Researcher: The surface this binder covers on HypA, a bacterial hydrogenase maturation factor, consists mainly of the N-terminal helix and a strand near the C-terminus.

The target sequence is: MHEASIVSGLMRILLDHAARHGVRRIASVTVKVGRLRSVEPRALIGCFEVFAEDTIAEGAELLVESVPIRGRCDDCGAEMEIAGFVFRCDRCQGGRITVTSGQELYIDSFEATDALS

The starting 70-residue minibinder is: NKRLRFSSLEIYVYEDGDHLIYFIRYSSPEEAEELKEELKELLREMAGEDYTVEASVEGNYVRIDIYPNQ

Predicted structure:
Amino acid sequence: MHEASIVSGLMRILLDHAARHGVRRIASVTVKVGRLRSVEPRALIGCFEVFAEDTIAEGAELLVESVPIRGRCDDCGAEMEIAGFVFRCDRCQGGRITVTSGQELYIDSFEATDALS
Amino acid sequence: NKRLRFSSLEIYVYEDGDHLIYFIRYSSPEEAEELKEELKELLREMAGEDYTVEASVEGNYVRIDIYPNQ
Repeated sequence: MHEASIVSGLMRILLDHAARHGVRRIASVTVKVGRLRSVEPRALIGCFEVFAEDTIAEGAELLVESVPIRGRCDDCGAEMEIAGFVFRCDRCQGGRITVTSGQELYIDSFEATDALS
Repeated sequence: NKRLRFSSLEIYVYEDGDHLIYFIRYSSPEEAEELKEELKELLREMAGEDYTVEASVEGNYVRIDIYPNQ
């Protein structure tokens, strides 16, 4: 149910924006999902397909891209990508890491078919 | 057949339990203020009677908070 509410809101805002710009058909939507989010891409795609029915986004391809986990060491300031969920500084071996990316879920962009098509 | 790419619109969503937060990025605080109420109403219609919807502007972003009544 939460996934449906999340996607419903995203879809409504996207469609409103598209309409303001004279878009007649959406061909694809790119969504960025952080690796720290517990969201299955397949479920997200399914929700988008449901909410796209009978709209200008019907049949649009949903492109789901992963956002890596990045952090900054609180001890030495080094910035790093955190692979494998190991939160340890690559430079000083400190364990105090402030997460700076990986929690996002957002529509990054979309492609419209020619507005006069 | 031409395809047009729109990359100036970014729509973020965050959740904490039953609380949803949307951030919509605009080109300026002035534009965000102009569109705030329309976006609030758009998401209020989605959320229904059992939810509170609040809107504010933070820099170039419209922020919409949605959470259960009481």

How do they fit together?

Modeller: The binder's first two strands pair with the target strand from L105 to A112, while its second and third strands and its helix cover the target helix. All structures and effects here come from comparing computed models of the interface, and none is measured.

Researcher: Each round alters the best design so far, the parent sequence. Round one is R3F/E15M. Binder R3 touches target A27 and forms a salt bridge with E111, while binder E15 touches target I6 and bridges to R37. What happens?

Modeller: The pair is predicted to weaken binding, so the parent sequence stays. F3 lies against target A27 and T113, and M15 against I6. Both salt bridges vanish, and nonpolar contact probably does not repay that loss.

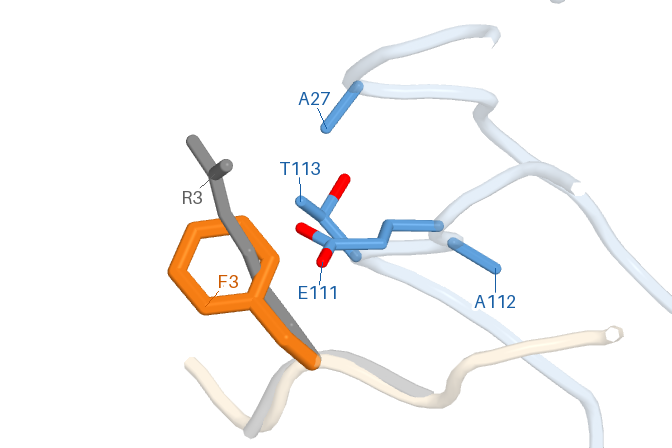
R3F is shown with the old side chain gray, the new one orange, and target A27, E111, A112 and T113 blue. Dashes in these pictures mark polar contacts in a single prediction; a bond that most other predictions lack is treated as absent in the text.

Researcher: Round two is L4I/F6Y, in the first strand. Binder L4 pairs its backbone with target A112; F6 pairs with target F110 and touches H21, V23, F110 and A112.

Modeller: This is predicted to be beneficial and becomes the parent sequence. Both backbone pairings persist, and Y6 keeps its neighbours except H21. Binder L39 gains contact with target I13, while K2 loses a backbone bond to target D114. These contacts do not clearly explain the gain.

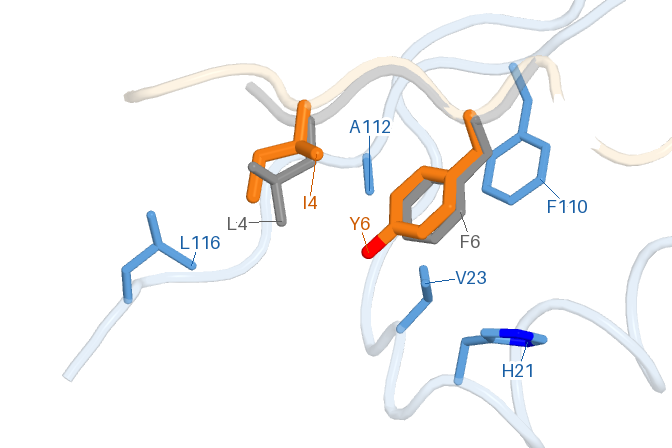
F6Y and L4I appear beside target H21, V23, F110 and A112.

Researcher: What about round three, E10Q/E15S/L35A? Binder E10 sits near target D108, E15 contacts target H2, I6 and R37, and L35, in the helix, rests on target R20.

Modeller: They are predicted to boost binding, and all three are carried forward. Q10 hydrogen-bonds to target D108 and touches Y106, whereas S15 only grazes R37 and A35 has no stable contact. Replacing repulsion between acids with a hydrogen bond plausibly outweighs the losses, though E10Q is not isolated.

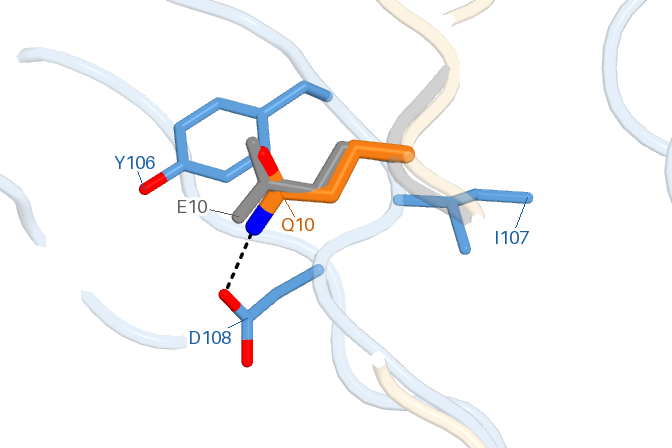
E10Q is drawn with target Y106, I107 and D108.

Researcher: Round four is Y6I/M46G. Binder Y6 covers target V23, F110 and A112, and M46, in the helix, covers target S8, G9 and R12.

Modeller: These changes are predicted to diminish binding greatly and are dropped. Binder I6 retains only F110, and G46 hardly reaches R12. Packing thins in two places, and glycine may also loosen the binder helix.

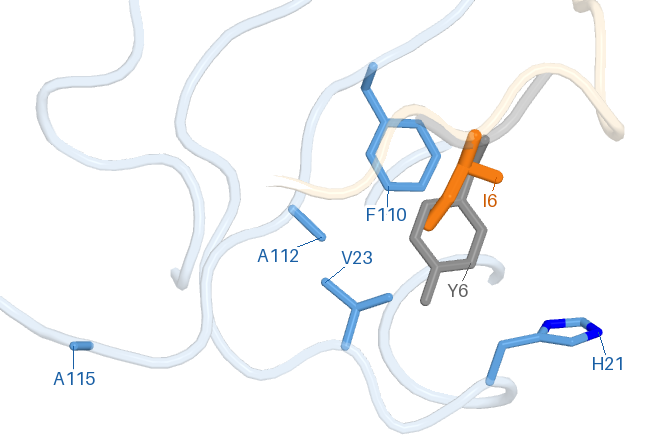
Y6I is shown among target H21, V23, F110 and A112.

Researcher: Round five, Y6K/Y12F, alters that same tyrosine along with Y12, which meets target Y106 from the second strand.

Modeller: The combination is predicted to be deleterious and is not kept. F12 still meets Y106, but K6 lies against target S109 and E111. Binder R5 and S7 take over the backbone bonds to target A112 and F110, suggesting that the strand slips by one residue without its aromatic anchor.

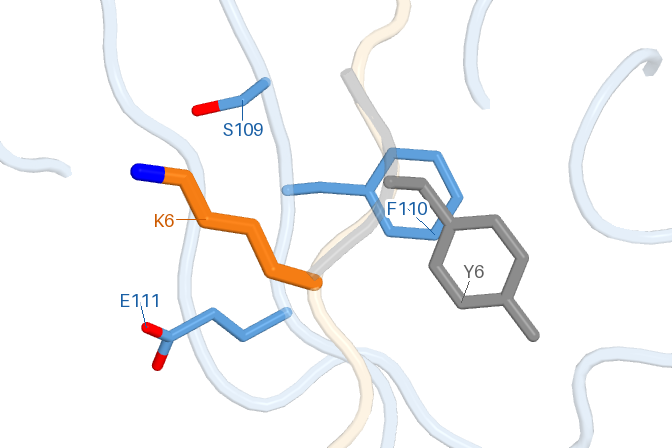
Y6K is shown near target S109, F110 and E111, with the old binder laid onto the new pose.

Researcher: Round six is R3H/Y22F. Binder R3 contacts target A27 and E111. Y22, in the third strand, hydrogen-bonds to the target backbone at S5 and I6 and covers G9, L10 and I13.

Modeller: Together they are predicted to weaken binding, so neither is retained. H3 touches target T113 and lacks the E111 salt bridge, while F22 keeps the packing without the hydrogen bonds. Either polar loss could be responsible.

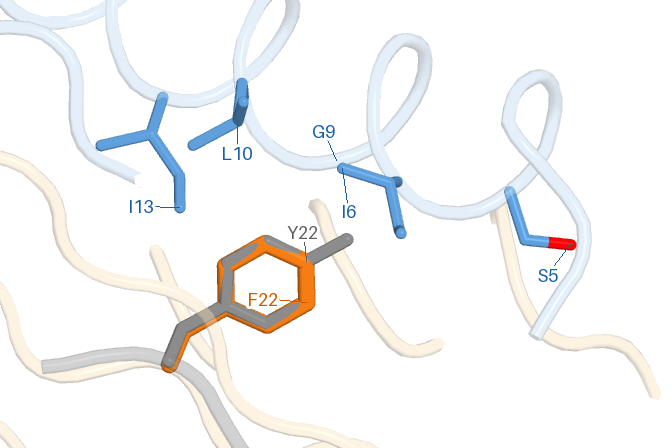
Y22F faces target S5, I6, G9, L10 and I13.

Researcher: And round seven, S15A/E31F/E38D? Binder S15 grazes target R37. In the binder helix, E31 brushes target H17 and H21, and E38 bridges to target R20 near D16.

Modeller: This set is predicted to be damaging, and the parent sequence stands. A15 skims target I6, F31 finds no lasting partner, and D38 keeps the salt bridge. The contacts offer no clear cause.

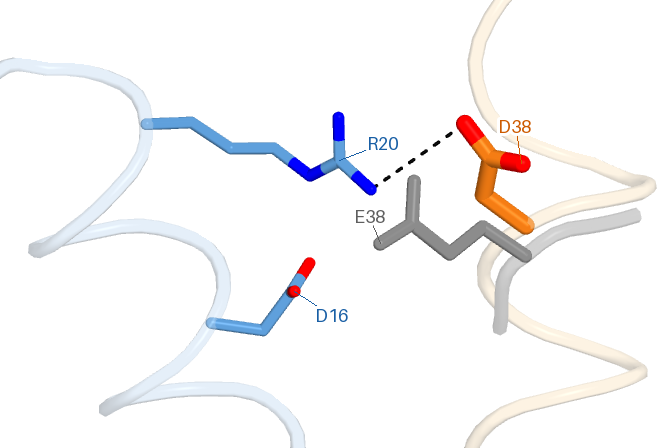
E38D appears with target D16 and R20.

Researcher: Round eight is Y22F/L42D. Binder Y22 again starts bonded to the target helix backbone, and L42 leans on target R12 and D16.

Modeller: The result is predicted to be neutral, leaving the parent sequence in place. F22 again loses its hydrogen bonds. D42 makes a hydrogen bond involving backbone with target R12 but sits near the like-charged D16, and binder E31 and E34 gain bonds to target H17 and R20. Either the tyrosine hydroxyl matters little or the new bonds compensate.

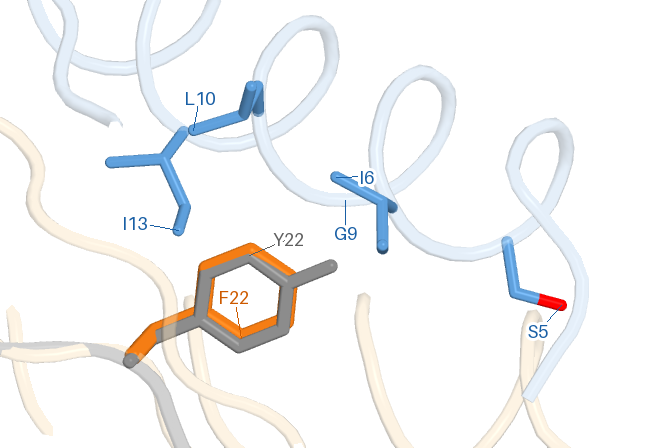
Y22F is drawn against target S5, I6, G9, L10 and I13.

Researcher: Round nine is L9Y/I11T, in the second strand. Binder L9 touches target H17; I11 nestles among target L10, I13, L14 and I107 and pairs with the I107 backbone.

Modeller: This is predicted to be strongly deleterious and is set aside. Y9 reaches target H17 and H21. T11 keeps the backbone pairing but loses packing with L14 and I107, so threonine is probably too small and polar for this hydrophobic groove. Y9 may contribute too.

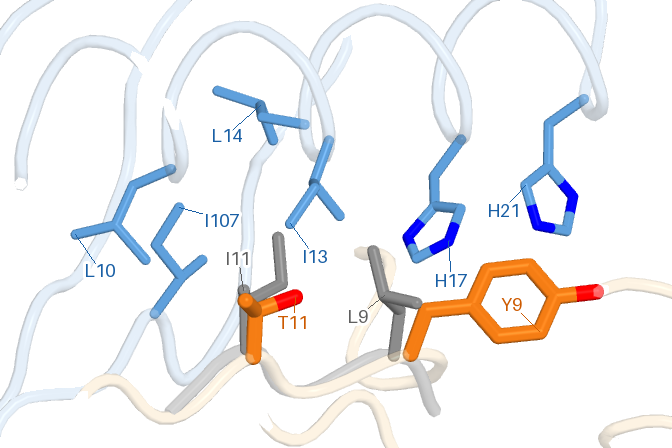
I11T and L9Y are shown with target L10, I13, L14, H17, H21 and I107.

Researcher: In round ten, K2W/A35L, binder K2 only brushes target A112 and T113 from its loop, and A35 has no stable contact. How does that fare?

Modeller: The pair is predicted to strengthen binding and enters the parent sequence. W2 lies against target T113 and D114 and hydrogen-bonds with both, the restored L35 meets target R20, and binder N1 reaches target A115. The larger side chains may secure the edges of the interface, though their shares cannot be separated.

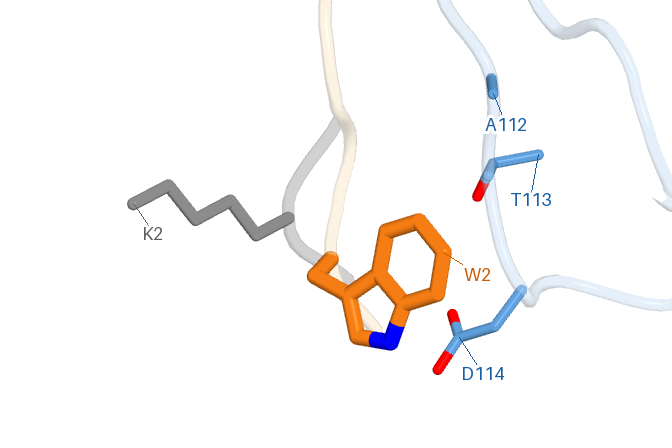
K2W sits beside target A112, T113 and D114.

Researcher: Round eleven is L9Y/I24Q/E38H. Binder L9 touches target H17, third-strand I24 touches target I13, and E38 bridges to target R20.

Modeller: The trio is predicted to be severely damaging and is discarded. No reliable arrangement of the complex emerges, so new contacts are unknown. Putting a polar group against I13 and removing the salt bridge are plausible costs, as is the bulk of Y9.

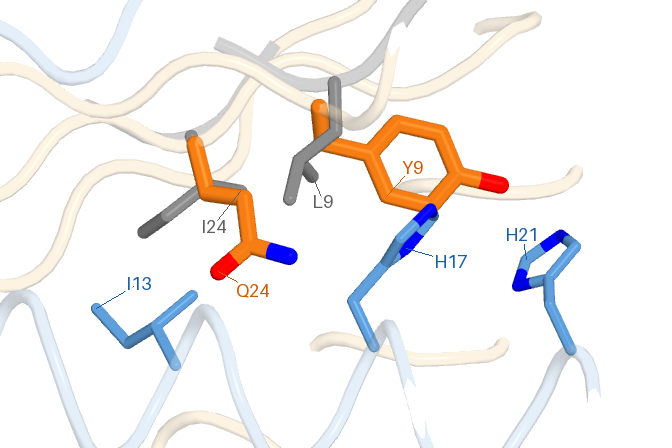
L9Y and I24Q are laid onto the earlier design's pose beside target I13, H17 and H21.

Researcher: Round twelve is N1Q/L9P, where binder N1 contacts target A115 and L9 contacts target H17.

Modeller: These are predicted to weaken binding sharply, so the parent sequence holds. P9 still touches H17, but Q1 only skims target T113, and binder W2 loses its backbone bonds. Proline lacks an amide hydrogen and may distort the second strand.

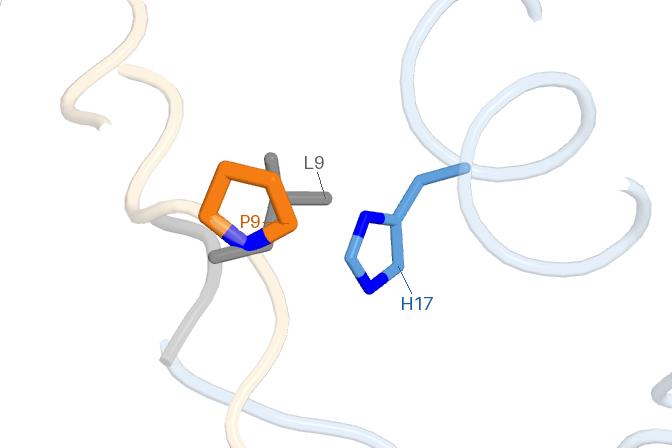
L9P is drawn next to target H17.

Researcher: What of round thirteen, Q10M/Y14N/L39F? Binder Q10 bonds to target D108 and touches Y106, Y14 grazes target R37, Q103 and E104, and L39 rests on target I13.

Modeller: They are predicted to be highly deleterious and are left behind. The binder cannot be placed with confidence. Methionine cannot reproduce the glutamine's hydrogen bond, and phenylalanine might crowd I13, but both explanations are conjecture.

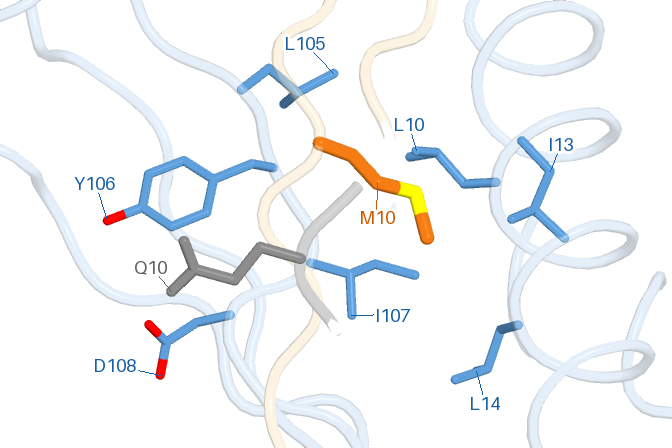
Q10M is laid onto the earlier design's pose near target L105, Y106, I107 and D108.

Researcher: Round fourteen is N1L/I11F. Binder N1 meets target A115, and I11 fills the groove formed by target L10, I13, L14 and I107.

Modeller: The variant is predicted to diminish binding drastically and is not adopted. Its position on the target is uncertain. A phenyl ring may overfill the groove; together with the threonine result, that suggests a narrow size preference, although neither change comes alone.

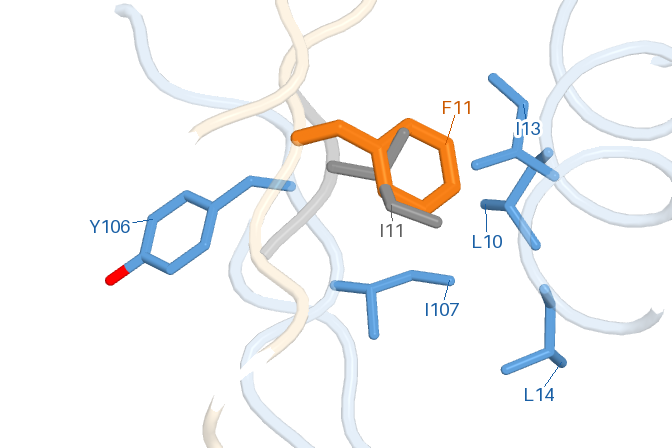
I11F appears with target L10, I13, L14, Y106 and I107.

Researcher: Round fifteen is N1H/R3H/L9Y. On the target, N1 touches A115, R3 touches A27 and bridges to E111, and L9 touches H17.

Modeller: This is predicted to be very damaging and goes no further. The binder shifts: H1 has no steady partner, H3 grazes target Y106, and Y9 lands on target Q103. Binder W2 loses its backbone bonds and E38 its salt bridge. The replaced residues probably help hold the binder in alignment.

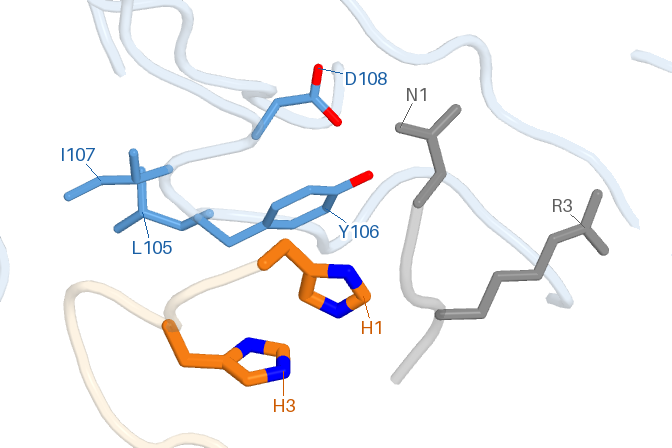
R3H and N1H are shown near target L105, Y106, I107 and D108, with the old binder laid onto the new pose.

Researcher: In round sixteen, I4M/L42P, binder I4 pairs with the target A112 backbone, and L42 leans on target R12 and D16.

Modeller: The changes are predicted to weaken binding greatly, and neither stays. M4 keeps the pairing, but P42 touches only R12, which binder M46 no longer reaches. Proline likely disturbs the binder helix.

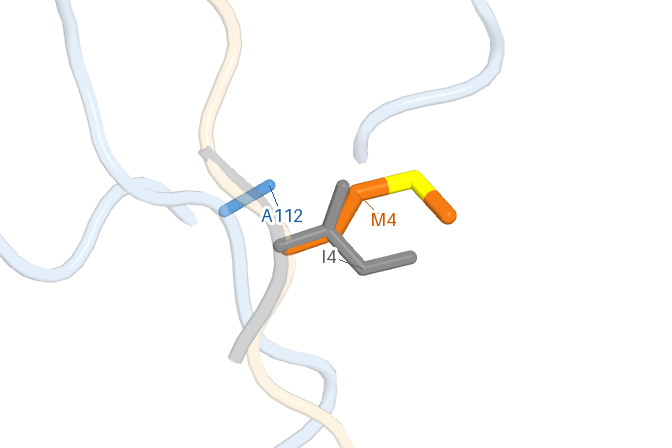
I4M is shown opposite target A112.

Researcher: Round seventeen is S7H/L43N. Binder S7, in a loop, brushes target D108 and S109, and L43, in the helix, presses on target I13.

Modeller: That pair is predicted to be severely deleterious and is dropped. There is no dependable model of the complex. Asparagine may spoil the nonpolar cover over I13, or histidine may fit the short loop poorly.

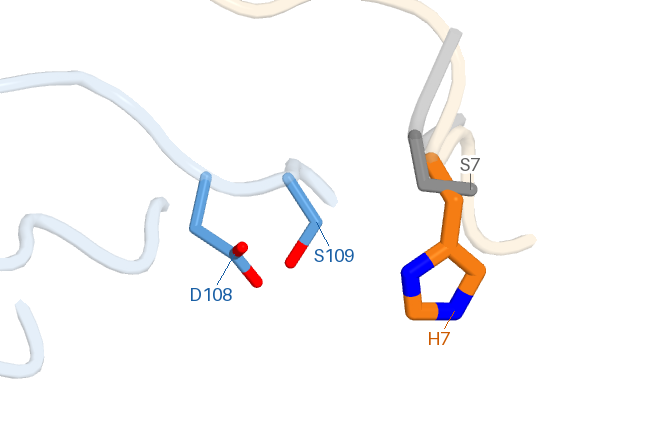
S7H is drawn with target D108 and S109.

Researcher: And round eighteen, R3W/Y6A/M46L? Binder R3 contacts target A27 and E111, Y6 covers target V23, F110 and A112, and M46 covers target S8, G9 and R12.

Modeller: They are predicted to diminish binding steeply, so the parent sequence remains. W3 moves to target L116, A6 scarcely reaches F110 and E111, and L46 loses G9. The backbone pairing slips as in round five, again suggesting that the ring at binder position 6 helps set the register.

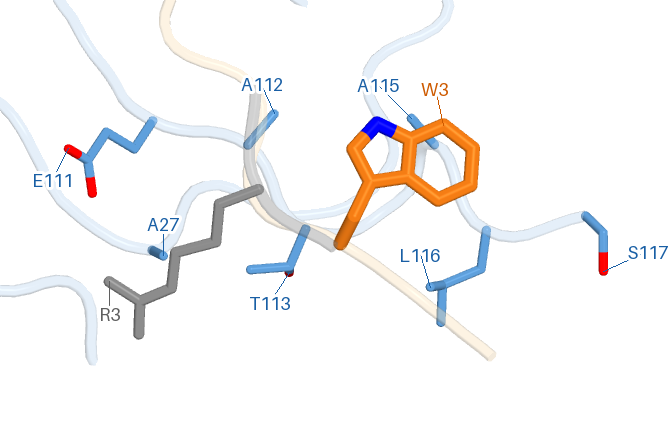
R3W appears among target A27, E111, T113 and L116.

Researcher: Round nineteen is I11E/Y22K. Binder I11 occupies the groove between target helix and strand, and Y22 covers target G9, L10 and I13 while bonding to S5 and I6.

Modeller: This is predicted to be highly damaging and is not carried forward. No trustworthy placement results. Burying charges against such a nonpolar surface probably costs too much in lost hydration.

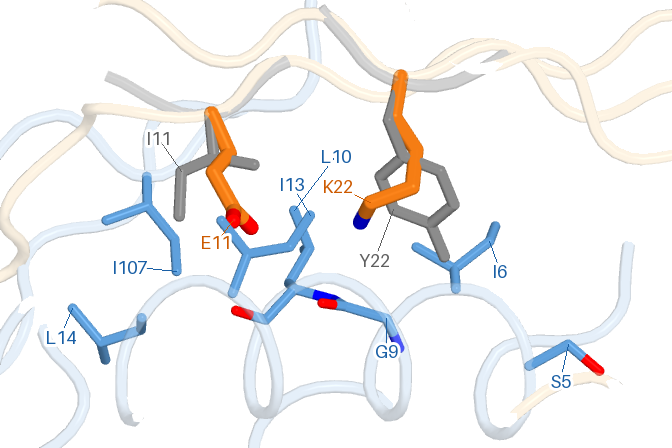
I11E and Y22K are laid onto the earlier design's pose near target I6, G9, L10, I13, L14 and I107.

Researcher: Which design ranks highest overall?

Modeller: The parent sequence from round ten, which differs from the start by K2W/L4I/F6Y/E10Q/E15S. Together these changes are predicted to strengthen binding greatly, and the interface is modelled with confidence.

Its sequence is: NWRIRYSSLQIYVYSDGDHLIYFIRYSSPEEAEELKEELKELLREMAGEDYTVEASVEGNYVRIDIYPNQ

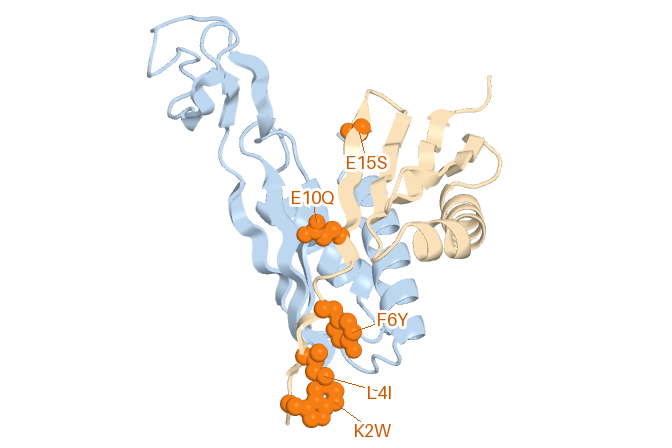
The final complex shows the target in pale blue, the binder in pale orange, and side chains that differ from the start as orange spheres.

Researcher: What does this target want from a binder?

Modeller: The predictions favor strands paired in register with target L105 to A112, beside a nonpolar cover over L10, I13 and L14. On the binder, that means a medium-sized aliphatic residue at 11, aromatic rings at 6 and 22, leucine at 9, methionine at 46, and aliphatic side chains at 13, 24, 39 and 43. Around that core, they favor arginine at 3 facing target E111, a neutral hydrogen-bonding residue at 10 facing target D108, tryptophan at 2, and leucine at 35 with glutamate at 38 beside target R20.

They disfavor polar or oversized residues in the groove, proline or glycine within the contacting strands and helix, and loss of the ring at 6. Since every round combines changes, each single-position preference remains an inference.